# Stepwise substitutions in an antibody Fv against a Prauserella HTH gntR-type protein

The target was an HTH gntR-type domain-containing protein from Prauserella.

Target sequence: MDHDGPDFVWEQVAADLRADIESGALAPGVRLPSESALASIYGVARGTIGRALLKLKEDGLVVTRFGRGTFVART

Starting Fv, numbered sequentially along each chain: VH: EVQLVESGGGLVKPGGSLKLSCAASGFTFRTGRMSWVRQTPEKRLEWVAMINLFNGNIYYPDSVKGRFTISRDNAKNTLYLQMSSLRSEDTAMYYCARLTKDKPIWYWGQGTLVTVSA VL: DIQMTQSPASQSASLGESVTITCLASQTVDDVLAWYQQKPGKSPQLLIYAIDNLADGVPSRFSGSGSGTKFSFKISSLQAEDFVSYYCQQHFRNTLTFGGGTKLEIK

Co-folded model of the target and the binder:
Amino acid sequence: MDHDGPDFVWEQVAADLRADIESGALAPGVRLPSESALASIYGVARGTIGRALLKLKEDGLVVTRFGRGTFVART
Amino acid sequence: EVQLVESGGGLVKPGGSLKLSCAASGFTFRTGRMSWVRQTPEKRLEWVAMINLFNGNIYYPDSVKGRFTISRDNAKNTLYLQMSSLRSEDTAMYYCARLTKDKPIWYWGQGTLVTVSA
Amino acid sequence: DIQMTQSPASQSASLGESVTITCLASQTVDDVLAWYQQKPGKSPQLLIYAIDNLADGVPSRFSGSGSGTKFSFKISSLQAEDFVSYYCQQHFRNTLTFGGGTKLEIK
Repeated sequence: MDHDGPDFVWEQVAADLRADIESGALAPGVRLPSESALASIYGVARGTIGRALLKLKEDGLVVTRFGRGTFVART
Repeated sequence: EVQLVESGGGLVKPGGSLKLSCAASGFTFRTGRMSWVRQTPEKRLEWVAMINLFNGNIYYPDSVKGRFTISRDNAKNTLYLQMSSLRSEDTAMYYCARLTKDKPIWYWGQGTLVTVSA
Repeated sequence: DIQMTQSPASQSASLGESVTITCLASQTVDDVLAWYQQKPGKSPQLLIYAIDNLADGVPSRFSGSGSGTKFSFKISSLQAEDFVSYYCQQHFRNTLTFGGGTKLEIK
């Protein structure tokens, strides 16, 4: 399927977080804000944050520790 | 490190206008939120404008809607508050505040005083 | 708008005592709830974010708790520098609202 429009909002959120992880503004091993806090920061639905974080996890940039939150992956 | 420095406060008559500036450093104007928050003489803290830097959306409470305008200059890393039709109840210390995504906390400047008096 | 009802508005206490301040939100604010200290002539300073996380450099005598709509802030073993003002703050979605503040006075 060709997608001709702008990136989905979740893709934009993922790209923005990726940029900070890659630049070191979000350092390896740090804990990210909760999904609710990220939803407030970005002004998007929590599901949009969840989708963005799923992409970052698939790409190996973050890890989720059940009951502890999501962390920037160590390199 | 996030630093916020407000300026442009002063004495103004009712019905007058002022433009406040917030010089920001330690981050880029790409994501997060910025807000103007005032503290009244009664010590109440009230937001008066908010911008979502990620999508550019702007929000105002009803008390100032139509009278205050938030804006930014990304090249200068500066946030502005244009205030018009000022009233005595707008007298307050005006703070610039920044919500970051690395810790979900608000950073505050030192404030600039606005006095609206005949 | 989400209203934050903070109580008490003022509280007297002695050194070494403990005090608790409460904020009640008019609707859920999830975990986006913070507590600030404000010394006279200064801007608000963060003490606690996300309900119960101490900001860097904040002594452990400060603590937060709660969920949803009801939140508490406690100072154990009051020190002389603690007799100042305190505010709760929420930033759920597109609003930023504060409790009315609590002025803590030495008895």

All structures and effects described here came from computational assessment of the interface, and none was measured experimentally.

## Step 1: VL D31P

VL D31, in CDR-L1, hydrogen-bonded to target S34. With proline in its place, the modelled interaction became much weaker, and the starting design remained the baseline. The variant could not be placed reliably on the target. Proline lacks the carboxylate and restricts the backbone, so either the missing bond or a distorted loop could have been responsible.

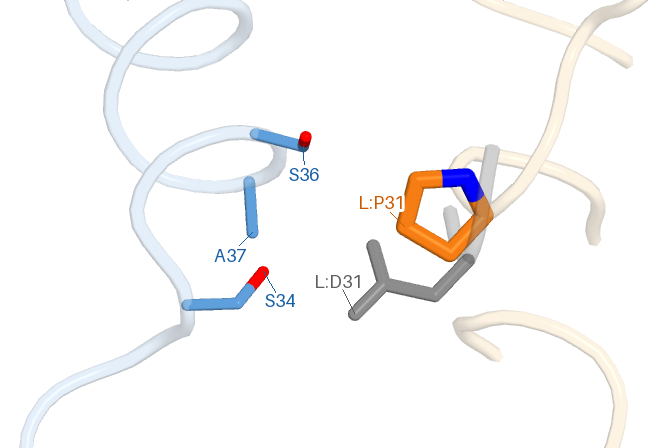
VL D31P near target S34, S36 and A37, with the old side chain gray, the new one orange and target residues blue. Here and below, any dashes link polar atoms that lie close in one sampled model; the text counts only contacts that most of the models share.

## Step 2: VH F54I/N57E/D102S

VH F54, in CDR-H2, lay against target Q12, V13, D16 and Y42. VH N57 had no lasting contact, and VH D102, in CDR-H3, only grazed target A25, L26, R31 and P33. The substitutions were predicted to impair binding severely and were dropped. No dependable binding geometry emerged. Loss of the aromatic ring is the natural suspect, although it was not tested alone.

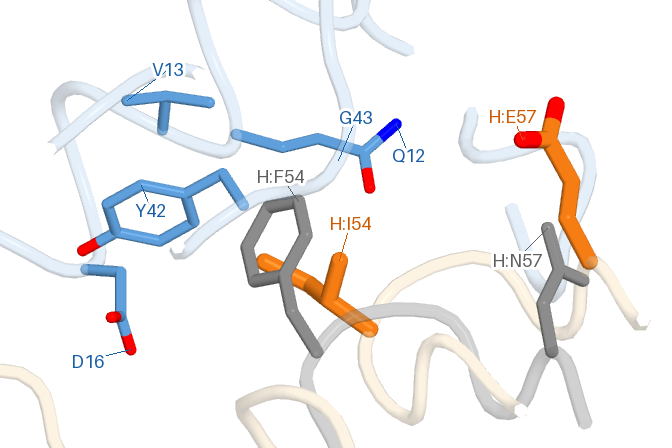
VH F54I/N57E with target Q12, V13, D16, Y42 and G43.

## Step 3: VH D102W and VL V32Q/R93N

The loosely engaged VH D102 changed along with VL V32, which rested on target A37, and VL R93, whose backbone hydrogen-bonded to target S40. Predicted binding was essentially unchanged, so the baseline stayed.

VH W102 settled against target L17, D20, L26, P33 and Y42 and hydrogen-bonded to D20, while neither new VL residue kept a stable contact. Gains on one chain may have offset losses on the other.

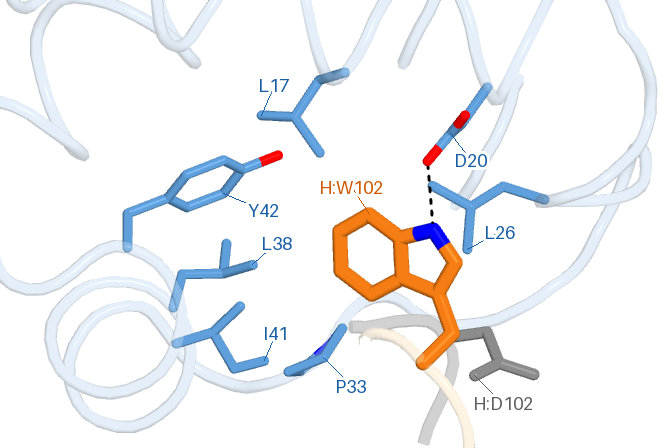
VH D102W among target L17, D20, L26, P33, L38, I41 and Y42.

## Step 4: VH L99A

In CDR-H3, VH L99 pressed against target I41. Trimming it to alanine greatly weakened the modelled interaction, and leucine was kept. The resulting complex was too uncertain to interpret, but a methyl group probably could not reach far enough to cover the hydrophobic isoleucine.

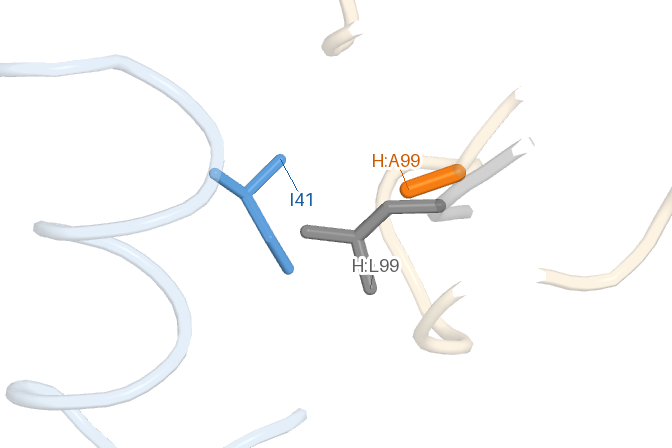
VH L99A beside target I41.

## Step 5: VH T31H/F54Y/N55Q

VH T31, in CDR-H1, hydrogen-bonded to target D16 and touched Y42. VH F54 occupied its patch around target V13, and VH N55 skimmed target Y42 and G43. The combination was predicted to impair binding and was set aside.

VH H31 kept the bond but lost target Y42. VH Y54 contacted only target Q12, bonding to its backbone, and VH Q55 reached target V9. The new contacts apparently did not repay the lost packing, though no single substitution can be blamed.

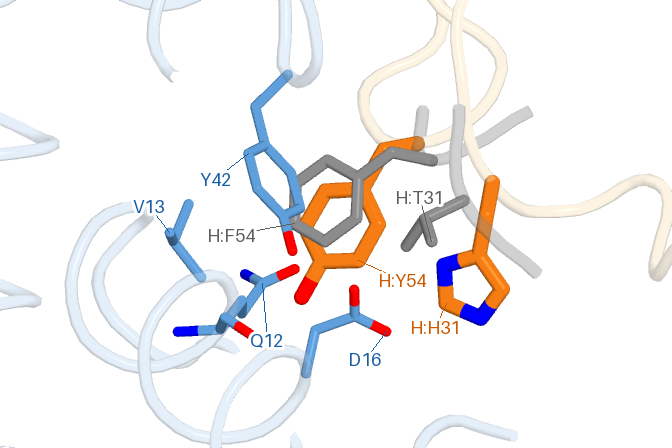
VH T31H/F54Y with target Q12, V13, D16 and Y42.

## Step 6: VH N52D and VL D31E/R93V

Each original residue made a hydrogen bond: VH N52 to the backbone of target Y42, VL D31 to target S34, and VL R93, through its own backbone, to target S40. The modelled interaction became far weaker, leaving the baseline in place. No trustworthy arrangement was found to explain why. One possibility is that aspartate, unlike asparagine, could not donate a hydrogen bond to a backbone carbonyl.

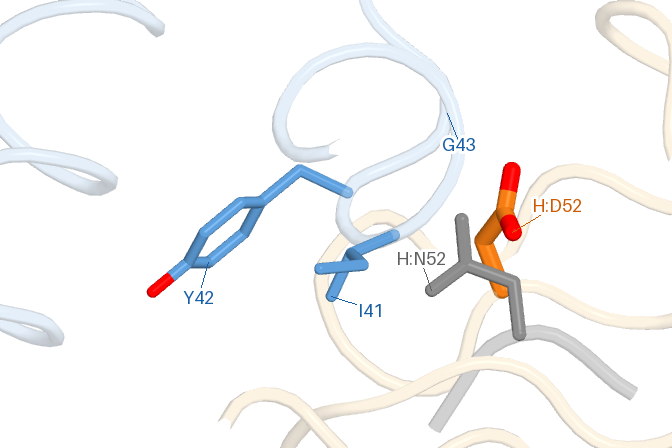
VH N52D near target I41, Y42 and G43.

## Step 7: VL V32L

VL V32, the CDR-L1 residue touching target A37, was lengthened to leucine. This was predicted to improve binding, and the variant became the baseline. VL L32 covered target S36 as well as A37. These small helical residues probably left room that a longer nonpolar side chain could fill.

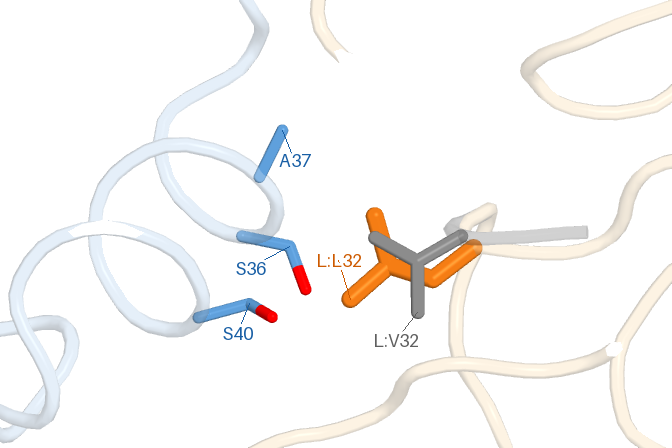
VL V32L beside target S36, A37 and S40.

## Step 8: VH R33L/N52Y/T100G

In the new baseline, VH R33 hydrogen-bonded to target S40, VH N52 bonded to the backbone of target I41, and VH T100 brushed that same isoleucine. The modelled interaction grew stronger, and all three substitutions were carried forward.

VH Y52 lay across target S40, Y42 and G43, while VH L33 and G100 made only marginal contact. VH N55 gained a bond to the backbone of target G43. A broad ring plausibly suited the end of this helix, where glycine leaves the backbone exposed, but the credit belongs to the set.

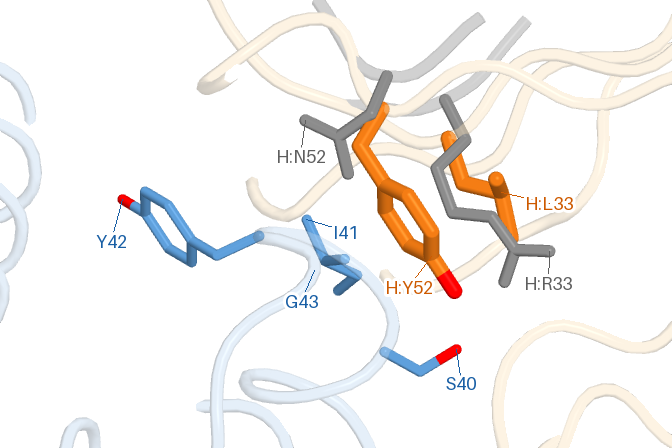
VH R33L/N52Y with target S40, I41, Y42 and G43.

## Step 9: VH R30Y/Y52R/G100Y

VH R30, which formed salt bridges with target D16 and D20, was replaced together with the newly installed VH Y52 and G100. Predicted binding fell sharply, and the variant was discarded.

VH Y30 found no stable partner. VH R52 bonded to the backbone of target S40 and I41, and VH Y100 to target D20, but the bond from VH N55 disappeared. Lost charge pairing or the cost of burying arginine may have outweighed the new hydrogen bonds.

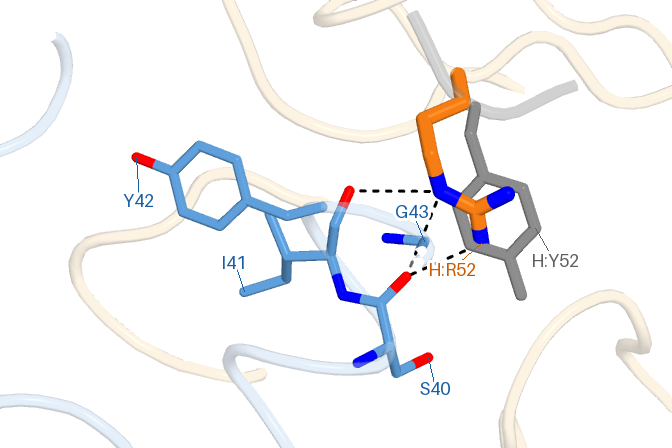
VH Y52R with target S40, I41, Y42 and G43.

## Step 10: VH T31S/G100E and VL L32R

At this point VH T31 leaned on target Y42, VH G100 lay at the edge of target I41, and VL L32 covered target S36 and A37. Changing them weakened the modelled interaction, so the baseline held.

VH S31 hydrogen-bonded to target D16, while VH E100 and VL R32 kept their predecessors' neighbours. Neither new charge formed a salt bridge with the target, so both may have shed water without compensation.

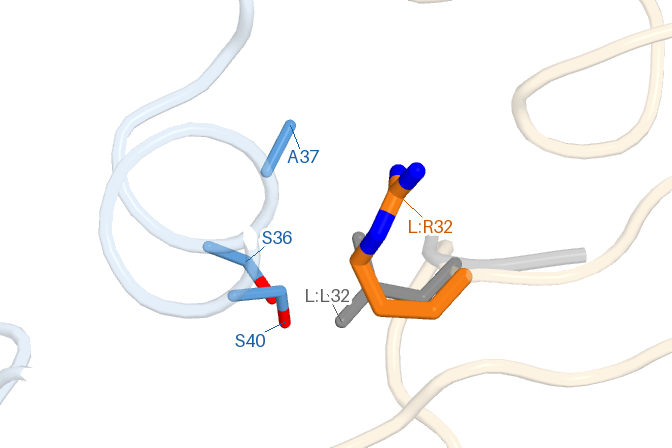
VL L32R beside target S36, A37 and S40.

## Step 11: VL D30N

VL D30, in CDR-L1, touched and hydrogen-bonded to target S36 and formed a salt bridge with target R46. Its neutral counterpart, asparagine, was predicted to impair binding greatly and was not adopted.

VL N30 bonded to target S40 instead. VL L32 also lost target S36, and VH P104 lost target P33. Because aspartate and asparagine are similar in size, the carboxylate itself probably helped position this side of the interface.

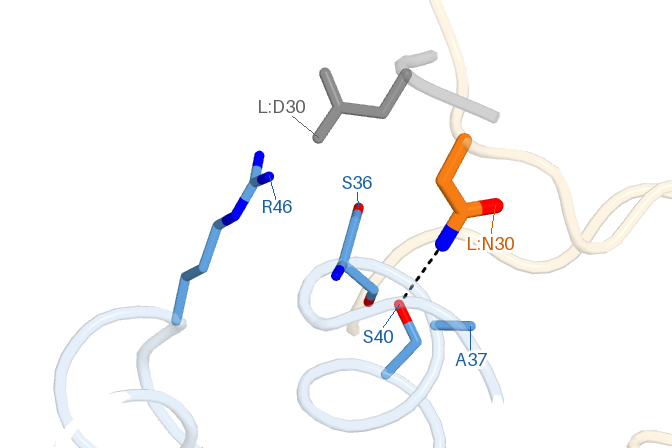
VL D30N with target S36, A37, S40 and R46.

## Step 12: VH F29S

VH F29, in CDR-H1, had no persistent contact with the target. Serine there made the modelled interaction stronger and joined the baseline.

VH S29 hydrogen-bonded to target D20, VH T31 moved from target Y42 to D16, and VH Y52 gained contact with target I41. Meanwhile VH R30 lost its salt bridges. Removing the bulky ring probably let the loop settle differently, showing how a residue outside the interface can influence its neighbours' contacts.

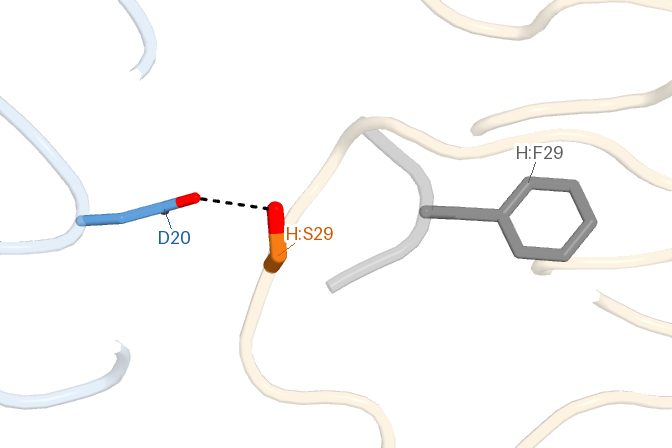
VH F29S near target D20, with the old binder superimposed on the new pose.

## Step 13: VH T31A/G32A/N55S

VH T31 hydrogen-bonded to target D16, whereas VH G32 only grazed target I41, and VH N55 target Y42 and G43. These substitutions were predicted to impair binding and were left behind.

VH A32 fitted against target I41 and Y42, but VH A31 and S55 made no lasting contact. VH S29 lost its bond to target D20, and VH F54 slipped off target Q12 and V13. A looser hold on that helix likely outweighed the added packing.

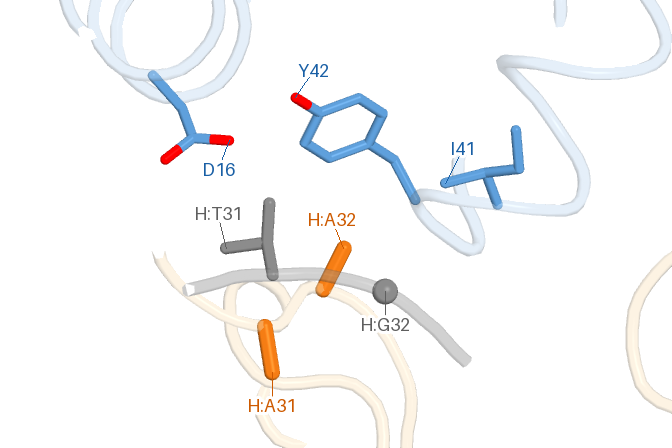
VH T31A/G32A with target D16, I41 and Y42.

## Step 14: VH Y52F

VH Y52 now rested on target I41, Y42 and G43. Removing its hydroxyl left predicted binding about level, and tyrosine stayed. VH F52 touched the same residues, suggesting that the ring supplied what mattered here.

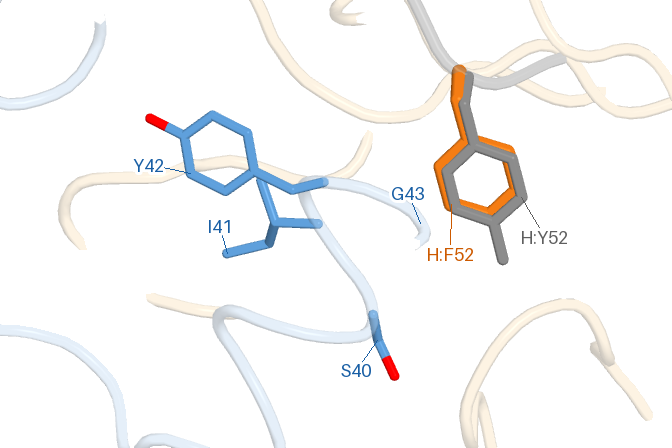
VH Y52F with target S40, I41, Y42 and G43.

## Step 15: VH K101V

VH K101, in CDR-H3, formed salt bridges with target D16 and D20, lay along I41 and Y42, and hydrogen-bonded to Y42. Valine made little difference to the modelled interaction, and the baseline kept lysine.

VH V101 had only glancing contacts, so the contacts do not readily explain this tolerance. Perhaps the salt bridges earned little more than it cost to pull their charges from water.

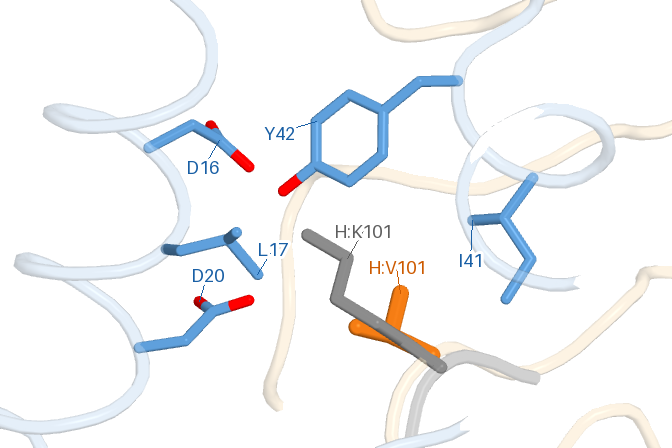
VH K101V among target D16, L17, D20, I41 and Y42.

## Step 16: VH T31S

VH T31 both touched and hydrogen-bonded to target D16. With serine, predicted binding held steady, and threonine was retained. VH S31 preserved the hydrogen bond without the packing, so the methyl group seemed dispensable. This hints that the charged substitutions caused the decline in step 10, although the baseline differed then.

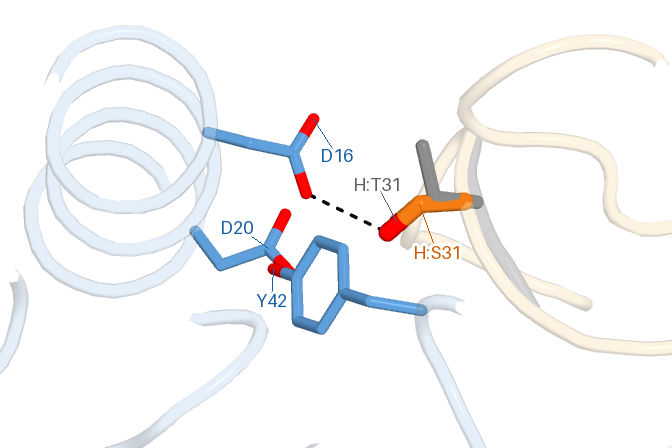
VH T31S with target D16, D20 and Y42.

## Step 17: VH L99F

VH L99, still against target I41, was enlarged to phenylalanine. The modelled interaction was about as strong as before, and the baseline did not change. VH F99 kept target I41 and added A37, which VH P104 lost, so the ring may simply have redistributed the packing.

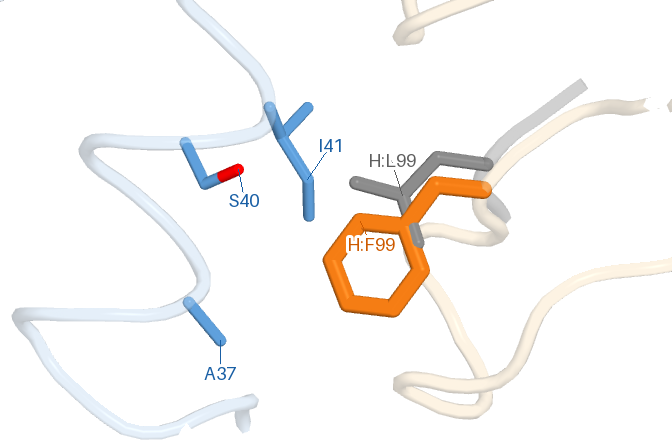
VH L99F beside target A37, S40 and I41.

## The resulting design

The best design was the baseline set in step 12, carrying VH F29S/R33L/N52Y/T100G and VL V32L. Its interface was modelled with confidence, and it was predicted to bind far better than the starting Fv.

Final sequence: VH: EVQLVESGGGLVKPGGSLKLSCAASGFTSRTGLMSWVRQTPEKRLEWVAMIYLFNGNIYYPDSVKGRFTISRDNAKNTLYLQMSSLRSEDTAMYYCARLGKDKPIWYWGQGTLVTVSA VL: DIQMTQSPASQSASLGESVTITCLASQTVDDLLAWYQQKPGKSPQLLIYAIDNLADGVPSRFSGSGSGTKFSFKISSLQAEDFVSYYCQQHFRNTLTFGGGTKLEIK

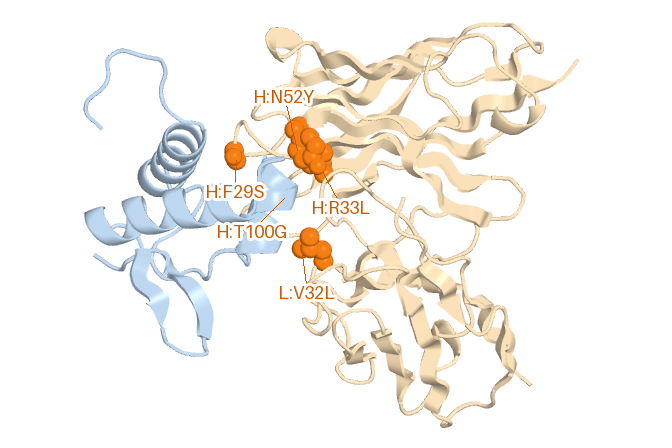
The whole final complex, with the target pale blue, the binder pale orange and side chains that differ from the start as orange spheres.

## What this target wants from a binder

The predictions favored nonpolar cover over target A37, I41, Y42 and G43. VH 99 needed bulk, with leucine or phenylalanine serving, and leucine outdid valine at VL 32. Either tyrosine or phenylalanine suited VH 52. Phenylalanine appeared preferable at VH 54, spanning target Q12, V13, D16, Y42 and V44, though its replacements were tested only in combinations. VH P104 added packing against target P33 and A37.

Around this core, the predictions favored aspartates at VL 30 and 31, bonding to target S36 and S34, and small hydroxyl side chains at VH 29 and 31, bonding to target D20 and D16. Salt bridges to those target aspartates seemed less important, since the ones from VH R30 or K101 could be lost without a net predicted penalty.

The clearest things to avoid were alanine at VH 99, asparagine at VL 30 and proline at VL 31. Less certainly, the predictions also argued against new charges at VH 52, VH 100 or VL 32, and against removing the hydroxyl at VH 31.